Designing an antibody against barrier-to-autointegration factor-like protein

The target is barrier-to-autointegration factor-like protein from jawed vertebrates. Its site is largely helical, combining a hydrophobic patch with charged side chains and exposed backbone.

Target sequence: MEFRGSVTNEFSKGKEYYEAETMTNTSQKHKNFVGEPMKEKSVKELAGIGIVLGGRLEEKGFLKAKDVLGQFLLLKQDRDSFKNWLHQVCFARNKQSEDCYRCLREWCDSFI

Starting antibody Fv: VH: QVQLVQSGAEVKKPGASVKVSCKASGYTFTDDPISWVRQAPGQGLEWMGVIYGGGFTYYAQKLQGRVTMTTDTSTSTAYMELRSLRSDDTAVYYCARLVDSGMDVWGQGTTVTVSS VL: DIQMTQSPSSLSASVGDRVTITCRASEDIDDYLSWYQQKPGKAPKLLIYAADDLETGVPSRFSGSGSGTDFTLTISSLQPEDFATYYCQQDNDMVTFGQGTKLEIK

The predicted pose of the binder on its target:
Amino acid sequence: MEFRGSVTNEFSKGKEYYEAETMTNTSQKHKNFVGEPMKEKSVKELAGIGIVLGGRLEEKGFLKAKDVLGQFLLLKQDRDSFKNWLHQVCFARNKQSEDCYRCLREWCDSFI
Amino acid sequence: QVQLVQSGAEVKKPGASVKVSCKASGYTFTDDPISWVRQAPGQGLEWMGVIYGGGFTYYAQKLQGRVTMTTDTSTSTAYMELRSLRSDDTAVYYCARLVDSGMDVWGQGTTVTVSS
Amino acid sequence: DIQMTQSPSSLSASVGDRVTITCRASEDIDDYLSWYQQKPGKAPKLLIYAADDLETGVPSRFSGSGSGTDFTLTISSLQPEDFATYYCQQDNDMVTFGQGTKLEIK
Repeated sequence: MEFRGSVTNEFSKGKEYYEAETMTNTSQKHKNFVGEPMKEKSVKELAGIGIVLGGRLEEKGFLKAKDVLGQFLLLKQDRDSFKNWLHQVCFARNKQSEDCYRCLREWCDSFI
Repeated sequence: QVQLVQSGAEVKKPGASVKVSCKASGYTFTDDPISWVRQAPGQGLEWMGVIYGGGFTYYAQKLQGRVTMTTDTSTSTAYMELRSLRSDDTAVYYCARLVDSGMDVWGQGTTVTVSS
Repeated sequence: DIQMTQSPSSLSASVGDRVTITCRASEDIDDYLSWYQQKPGKAPKLLIYAADDLETGVPSRFSGSGSGTDFTLTISSLQPEDFATYYCQQDNDMVTFGQGTKLEIK
């Protein structure tokens, strides 16, 4: 399994990355998403999903956030399973997949 | 070893179309999208859009309706076509591989001159 | 569209100086920010991705910082080859470039 782009930099930064995530902000994208029903929102409205990952997801048929939610629920909301799937389907890196996981987990806590 | 090589310079009249090619080598073409960026003389960089290996696209809102991006996976080549050219479309047009949070490989640029 | 505003538009500095260039996003883009260097007649070159990660082969005198809306590119000790125009770019929602910062070496 190969990570894309700057794998070495992403890996070597991983420890600082986790600390920043646990001590700091949820993004405005995260806050906007979890504050209301997702309805027909695009995958790019999920935290951690920018244009690169969003386009890869859409090309594989995951057009809307609810499509990714479907996969998340199928994986029983398991953090590592979901992050691995997101890496496999769109090459998400650790921070991106963690952000997306937390976004969906919190949304589910509020709405299902 | 990753390389993007673009087609040569073009001179066009207003109202015409231009199609620029971008041949990729050194990686699996369909794994990473190709972004198109232009730069008018003396100006900054302007994003035009992106095409993914399966043909999915996003276009910049200002160019929606005038731009079409396509790929030929058998030749690892991306294409950008801009229609209804105006003099302010005079620019250098770049293709670039868009990866996680950046464009890590760029083509050499294709100068398109639109003059009456 | 997310707007990216760079400051300053241009600056002059001497070899050995520490230089900072800032970039502000009109909305939170987390760390979906990259920095590019462009020399006259050449394609842009990626320097920094994910706000603070150095691209392979880029000298360690370049560094990036920030998240959310405010970002900084720093050159710790300016070299003659650093004369260029610098661009920031977001790819959180579509892609937008800053207007550029021209760095002139005295």

Numbering runs sequentially along each chain, not by an antibody scheme. Antibody residues are marked heavy-chain or light-chain, and all others belong to the target. Every structure and binding effect here is predicted by computer, and none is measured in a laboratory. Each design is compared with the working design, the best so far, which is initially the starting antibody.

Problem 1. What does light-chain N92W/M94I do in CDR-L3? Solution. Predicted binding is reduced, so the starting antibody stays. Tryptophan replaces a hydrogen bond to target K29 with packing, and isoleucine hardly reaches I51, where methionine rested. Light-chain D91 also loses its backbone hydrogen bond to I51. Either substitution could be responsible.

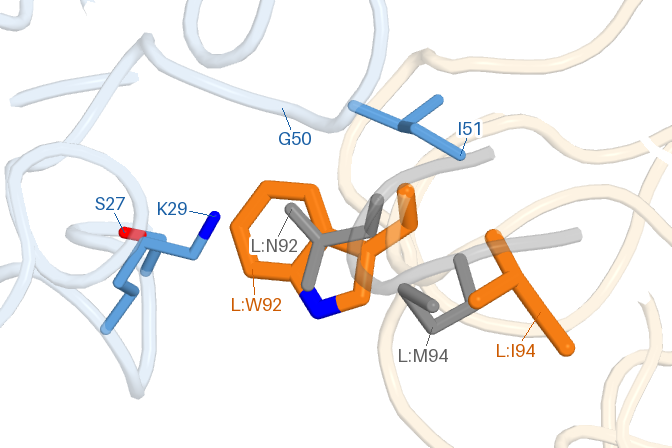
Light-chain N92W/M94I near target K29 and I51, with old side chains gray, new ones orange and target residues blue. The close-ups each come from a single predicted structure, whose polar contacts are dashed; the description keeps to bonds found in a majority of the models.

Problem 2. How does heavy-chain Y58K fare in CDR-H2? Solution. Predicted binding is improved, and this becomes the working design. Tyrosine hydrogen-bonds to target K44 and E58 and packs broadly. Lysine keeps the packing on I51 and forms a salt bridge with E58, suggesting that a complementary charge outweighs the ring's wider contact.

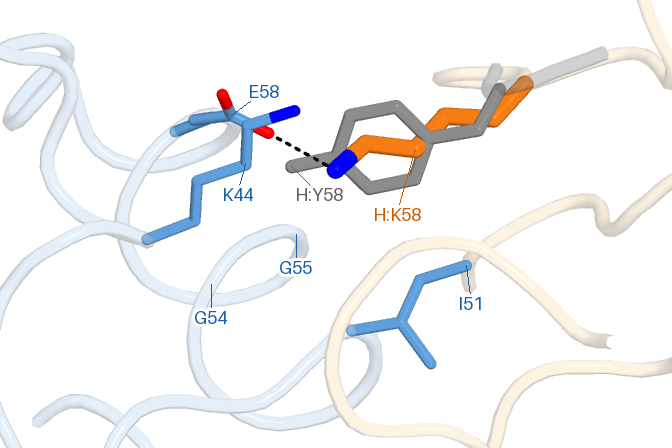
Heavy-chain Y58K with target K44, I51 and E58.

Problem 3. What follows from heavy-chain Y52F/D100N, in CDR-H2 and CDR-H3? Solution. The pair improves predicted binding and is carried forward. Lacking the hydroxyl, phenylalanine gives up a hydrogen bond to the I51 backbone but extends its packing from V52 and G55 to R56 and E59. Asparagine trades aspartate's salt bridge with R93 for a hydrogen bond, still bonds to Q96 and adds a bond to the F91 backbone, as an amide donor can. Neither substitution earns the credit alone.

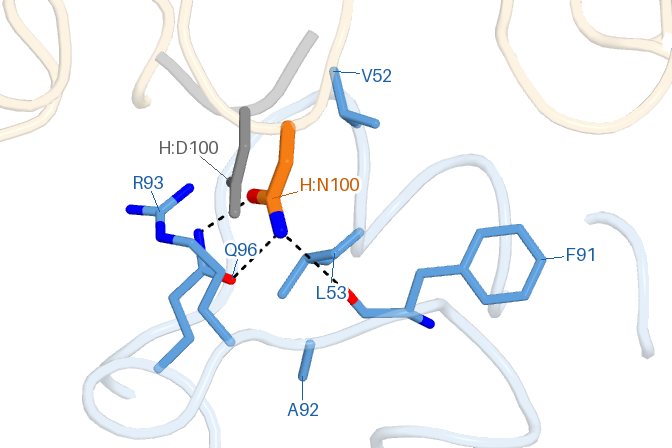
Heavy-chain D100N with target F91, R93 and Q96.

Problem 4. What about light-chain Y32N/N92D, in CDR-L1 and CDR-L3? Solution. Predicted binding is essentially unchanged, and neither is kept. Asparagine loses tyrosine's contacts with G48, G50 and Q96. Aspartate turns a hydrogen bond with K29 into a salt bridge and adds a backbone bond to I51. Loss and gain may cancel, or both may be minor.

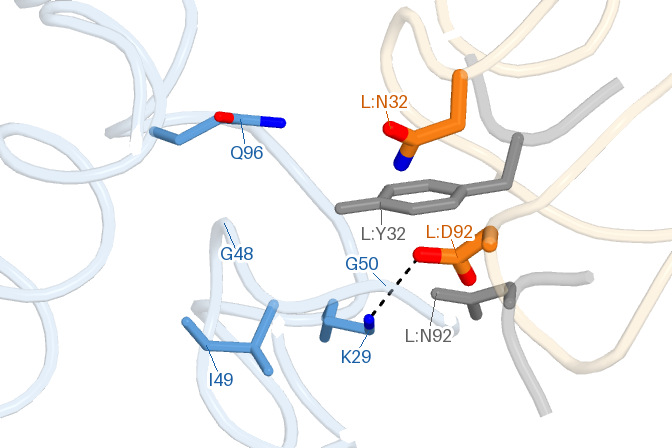
Light-chain Y32N/N92D with target K29, G48, G50 and Q96.

Problem 5. How does light-chain D28V/D93S affect those same loops? Solution. It reduces predicted binding and is dropped. Valine still touches Q28 but cannot form aspartate's hydrogen bond to its backbone, while serine gives up a salt bridge with K44. Light-chain D30 also exchanges its K95 salt bridge for a hydrogen bond to S27. The lost polar pairings probably explain the decline.

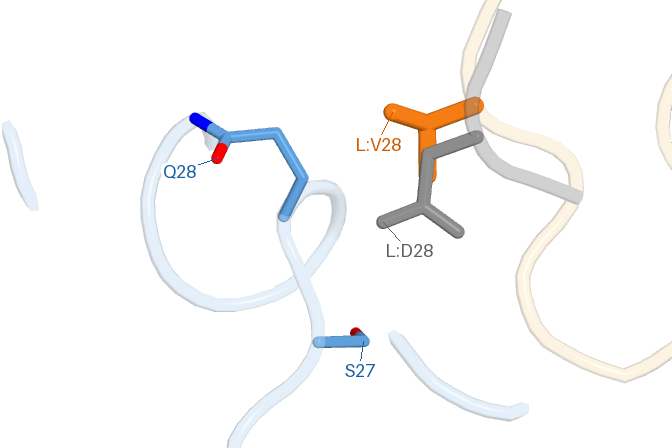
Light-chain D28V beside target S27 and Q28.

Problem 6. What happens with heavy-chain F52L in CDR-H2? Solution. Predicted binding is greatly reduced, so phenylalanine stays. Leucine still meets G55, R56 and E59 but misses V52, and heavy-chain N100 stops packing against R93. An aromatic ring apparently covers this helical surface better than a smaller, branched side chain.

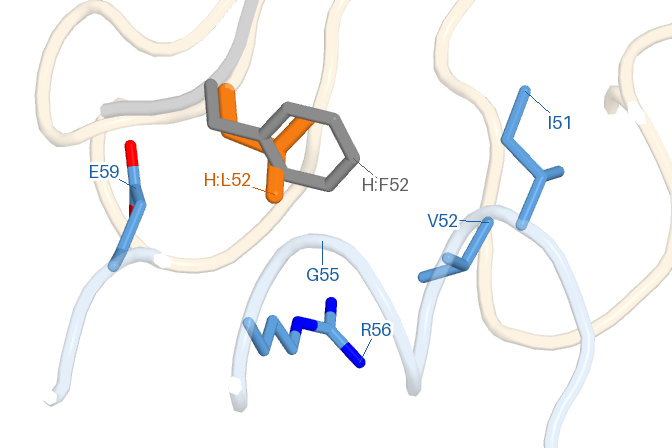
Heavy-chain F52L with target V52, G55, R56 and E59.

Problem 7. What does heavy-chain S101N do in CDR-H3? Solution. It leaves predicted binding about the same and is not adopted. The longer asparagine hydrogen-bonds to R93, which serine only grazes, but heavy-chain N100 loses its packing there, possibly offsetting the gain.

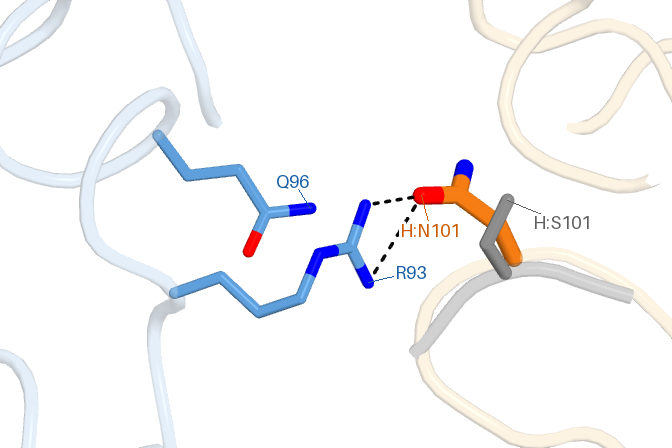
Heavy-chain S101N near target R93 and Q96.

Problem 8. How does heavy-chain G53L in CDR-H2 combine with light-chain N92G? Solution. With predicted binding reduced, both are discarded. Leucine, like glycine before it, scarcely contacts E59, while the new light-chain glycine loses the hydrogen bond to K29. That loss may matter, as may altered flexibility in either loop.

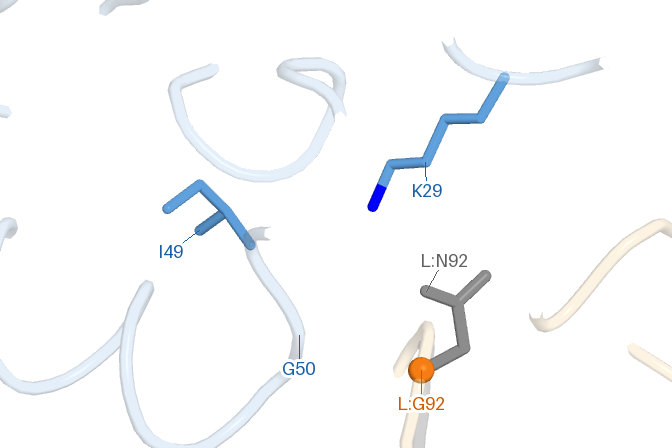
Light-chain N92G with target K29, I49 and G50.

Problem 9. What is the effect of light-chain D91V in CDR-L3? Solution. Predicted binding is reduced, and aspartate remains. Both residues make the same backbone hydrogen bond with I51, so the direct contact offers no explanation. Elsewhere, contacts with R4 and I49 appear, but heavy-chain N100 and light-chain D28 lose their bonds to the F91 and Q28 backbones, hinting at an indirect cost.

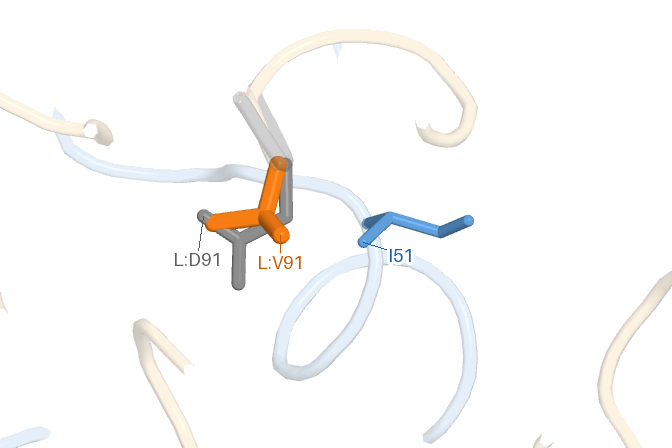
Light-chain D91V beside target I51, with the old binder laid onto the new pose.

Problem 10. What comes of heavy-chain F56L/V99T, in CDR-H2 and CDR-H3? Solution. Predicted binding is improved, and both join the working design. Leucine preserves phenylalanine's contacts with G55, E58 and E59, and threonine, like valine, only brushes V52. Nearby, heavy-chain N100 shifts its packing from R93 to V52 and L53 and bonds to R93 through its backbone, while heavy-chain P33 eases off V52. This rearrangement may supply the gain, but neither substitution is tested alone.

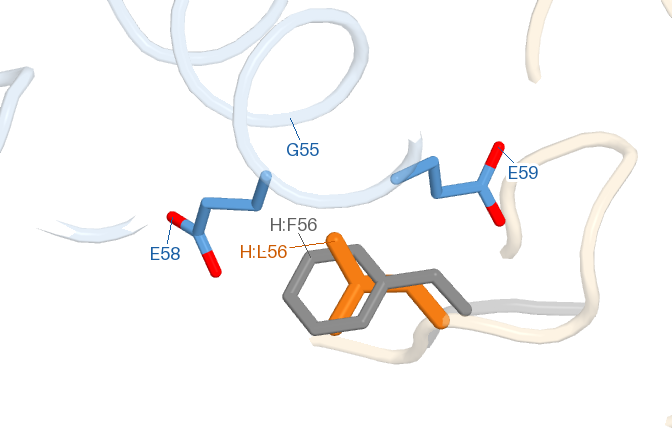
Heavy-chain F56L against target G55, E58 and E59.

Problem 11. How does heavy-chain N100T fare in CDR-H3? Solution. Predicted binding holds level, so asparagine stays. Threonine retains packing on V52 and L53 and a hydrogen bond to R93. It loses the bonds to F91 and Q96, though new packing on Q96 may compensate.

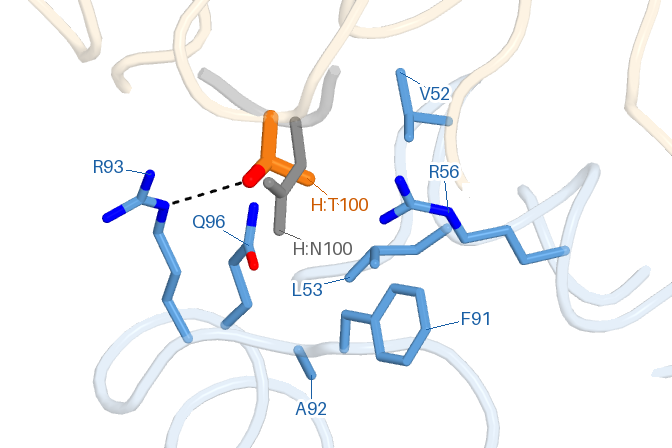
Heavy-chain N100T among target V52, L53, F91, R93 and Q96.

Problem 12. What does heavy-chain P33Y/L56H do in CDR-H1 and CDR-H2? Solution. It sharply reduces predicted binding and is rejected. Tyrosine engages V52, R56 and E59, where proline made little contact. Histidine hydrogen-bonds to E58 but loses leucine's packing on G55 and E58 and its backbone bond to E59. Heavy-chain F52 also loses V52 and E59, so the new contacts may displace more valuable ones.

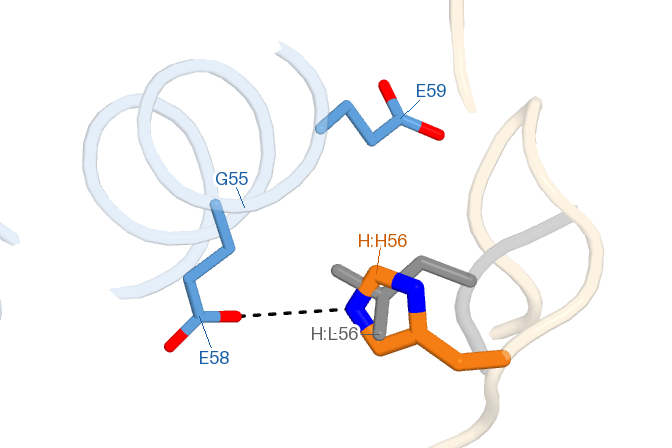
Heavy-chain L56H with target G55, E58 and E59.

Problem 13. What follows from light-chain Y32S/D93S? Solution. Predicted binding is about unchanged, and the working design stands. Neither serine holds a lasting contact, so tyrosine's interactions with G48 and G50 and aspartate's salt bridge with K44 disappear. These seem dispensable here, although a new backbone bond from light-chain N92 to K29 may help.

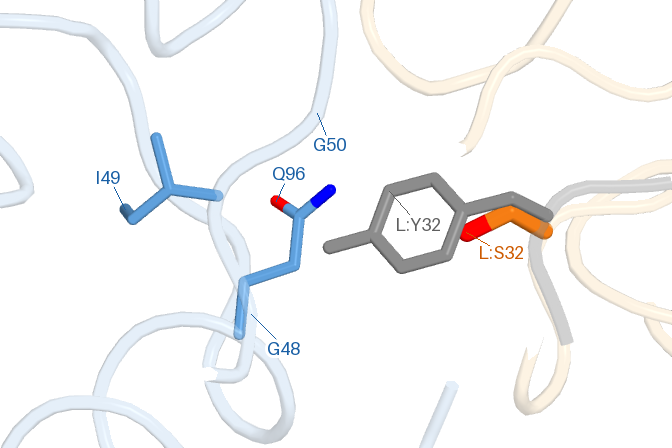
Light-chain Y32S near target G48, I49 and G50.

Problem 14. How do heavy-chain S101N and light-chain N92D behave together? Solution. They make no clear difference to predicted binding and are set aside. Serine already hydrogen-bonds to R93 in this working design, and asparagine repeats that bond. Aspartate again gains the K29 salt bridge and I51 backbone bond, perhaps offset by heavy-chain N100 losing its packing on V52.

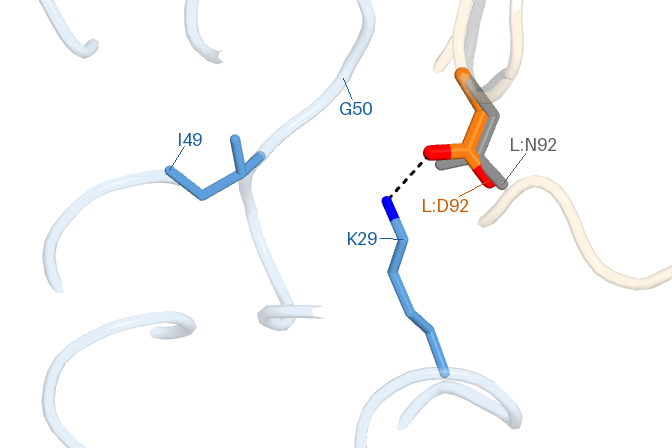
Light-chain N92D with target K29, I49 and G50.

Problem 15. What about heavy-chain D31T/S101T, in CDR-H1 and CDR-H3? Solution. Predicted binding is effectively unchanged, and neither is retained. The first threonine keeps aspartate's backbone bond to R56 and packing on F91, neither of which needs a charge. The second rests against R93 in place of serine's hydrogen bond.

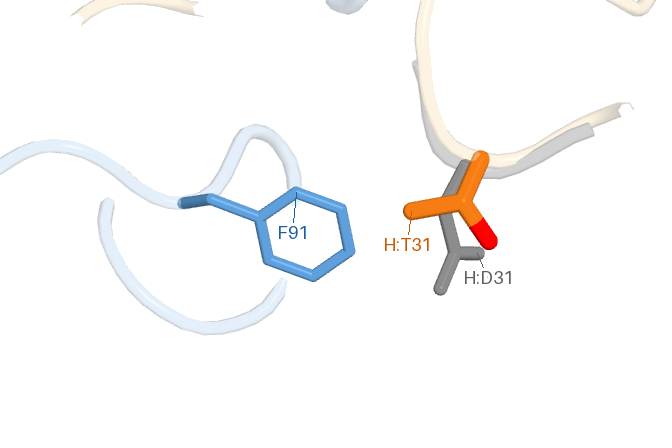
Heavy-chain D31T beside target F91.

Problem 16. What does heavy-chain L98Q do in CDR-H3? Solution. Predicted binding stays about the same, so leucine remains. Glutamine also lies against V52, presumably using its methylene groups. Added contacts from heavy-chain P33 to V52 and heavy-chain N100 to R56 bring no evident benefit.

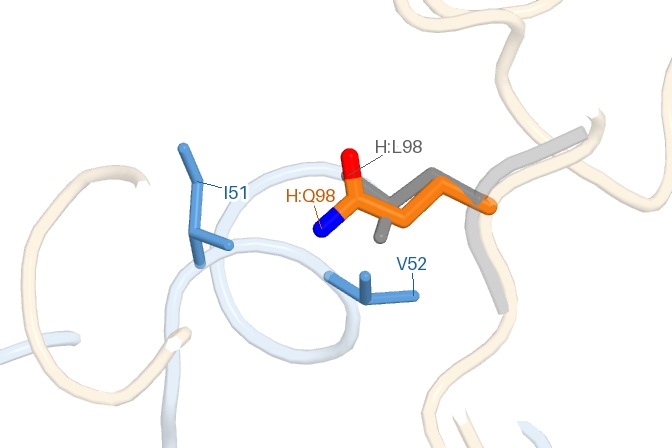
Heavy-chain L98Q with target I51 and V52.

Problem 17. How does heavy-chain G54N in CDR-H2 combine with light-chain D28L in CDR-L1? Solution. Predicted binding is greatly reduced, and both are dropped. Asparagine keeps glycine's backbone bond to E59 and adds packing, but heavy-chain G55 and L56 lose their bonds to that glutamate. The new leucine touches S27 and Q28 without aspartate's hydrogen bond to the Q28 backbone. Either loss could outweigh the hydrogen bonds gained elsewhere.

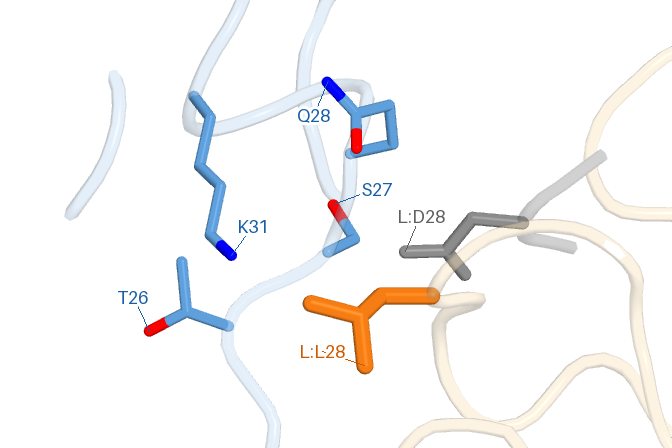
Light-chain D28L near target S27 and Q28.

Problem 18. What results from heavy-chain L98F with light-chain Y32D? Solution. Predicted binding is roughly unchanged, leaving the working design in place. The larger phenylalanine reaches I51 as well as V52, while aspartate loses tyrosine's contacts with G48 and G50. The two effects may balance.

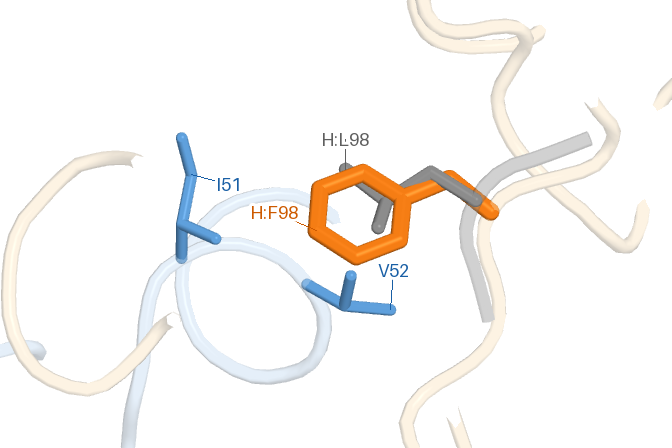
Heavy-chain L98F with target I51 and V52.

The best overall is design 10, carrying heavy-chain Y52F/F56L/Y58K/V99T/D100N and the original light chain. Its predicted binding is greatly improved over the start, and its interface is modelled with confidence.

Final sequence: VH: QVQLVQSGAEVKKPGASVKVSCKASGYTFTDDPISWVRQAPGQGLEWMGVIFGGGLTKYAQKLQGRVTMTTDTSTSTAYMELRSLRSDDTAVYYCARLTNSGMDVWGQGTTVTVSS VL: DIQMTQSPSSLSASVGDRVTITCRASEDIDDYLSWYQQKPGKAPKLLIYAADDLETGVPSRFSGSGSGTDFTLTISSLQPEDFATYYCQQDNDMVTFGQGTKLEIK

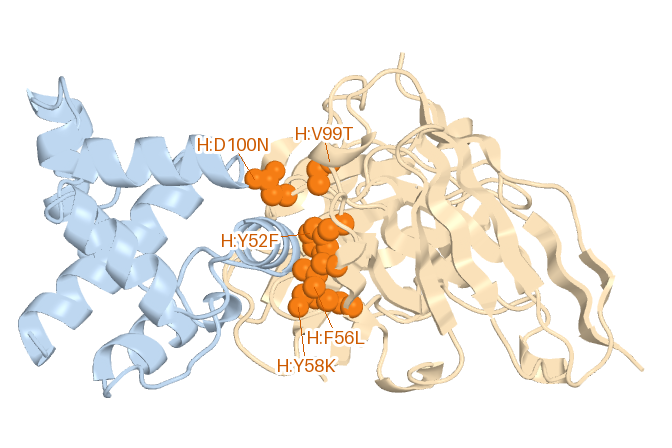
The final complex, with the target pale blue, the binder pale orange and side chains that differ from the start as orange spheres.

The predictions favor covering target I51, V52 and L53 while pairing with the surrounding polar groups. In the heavy chain, the clearest preferences are an aromatic ring at position 52 and lysine at 58, opposite target E58. The favored heavy chain also has glycine, glycine and leucine at 54 to 56, offering backbone hydrogen bonds to target E59, and a small neutral polar residue, asparagine or threonine, at 100. Heavy-chain positions 31, 98 and 101 and light-chain position 32 appear tolerant.

In the light chain, the predictions favor aspartate at 91 and, on evidence from paired substitutions, aspartate at 28 and asparagine or aspartate at 92, facing target Q28 and K29 respectively. They argue against replacing these polar residues with hydrophobic ones, and against added bulk that disturbs CDR-H2, even when it creates new contacts.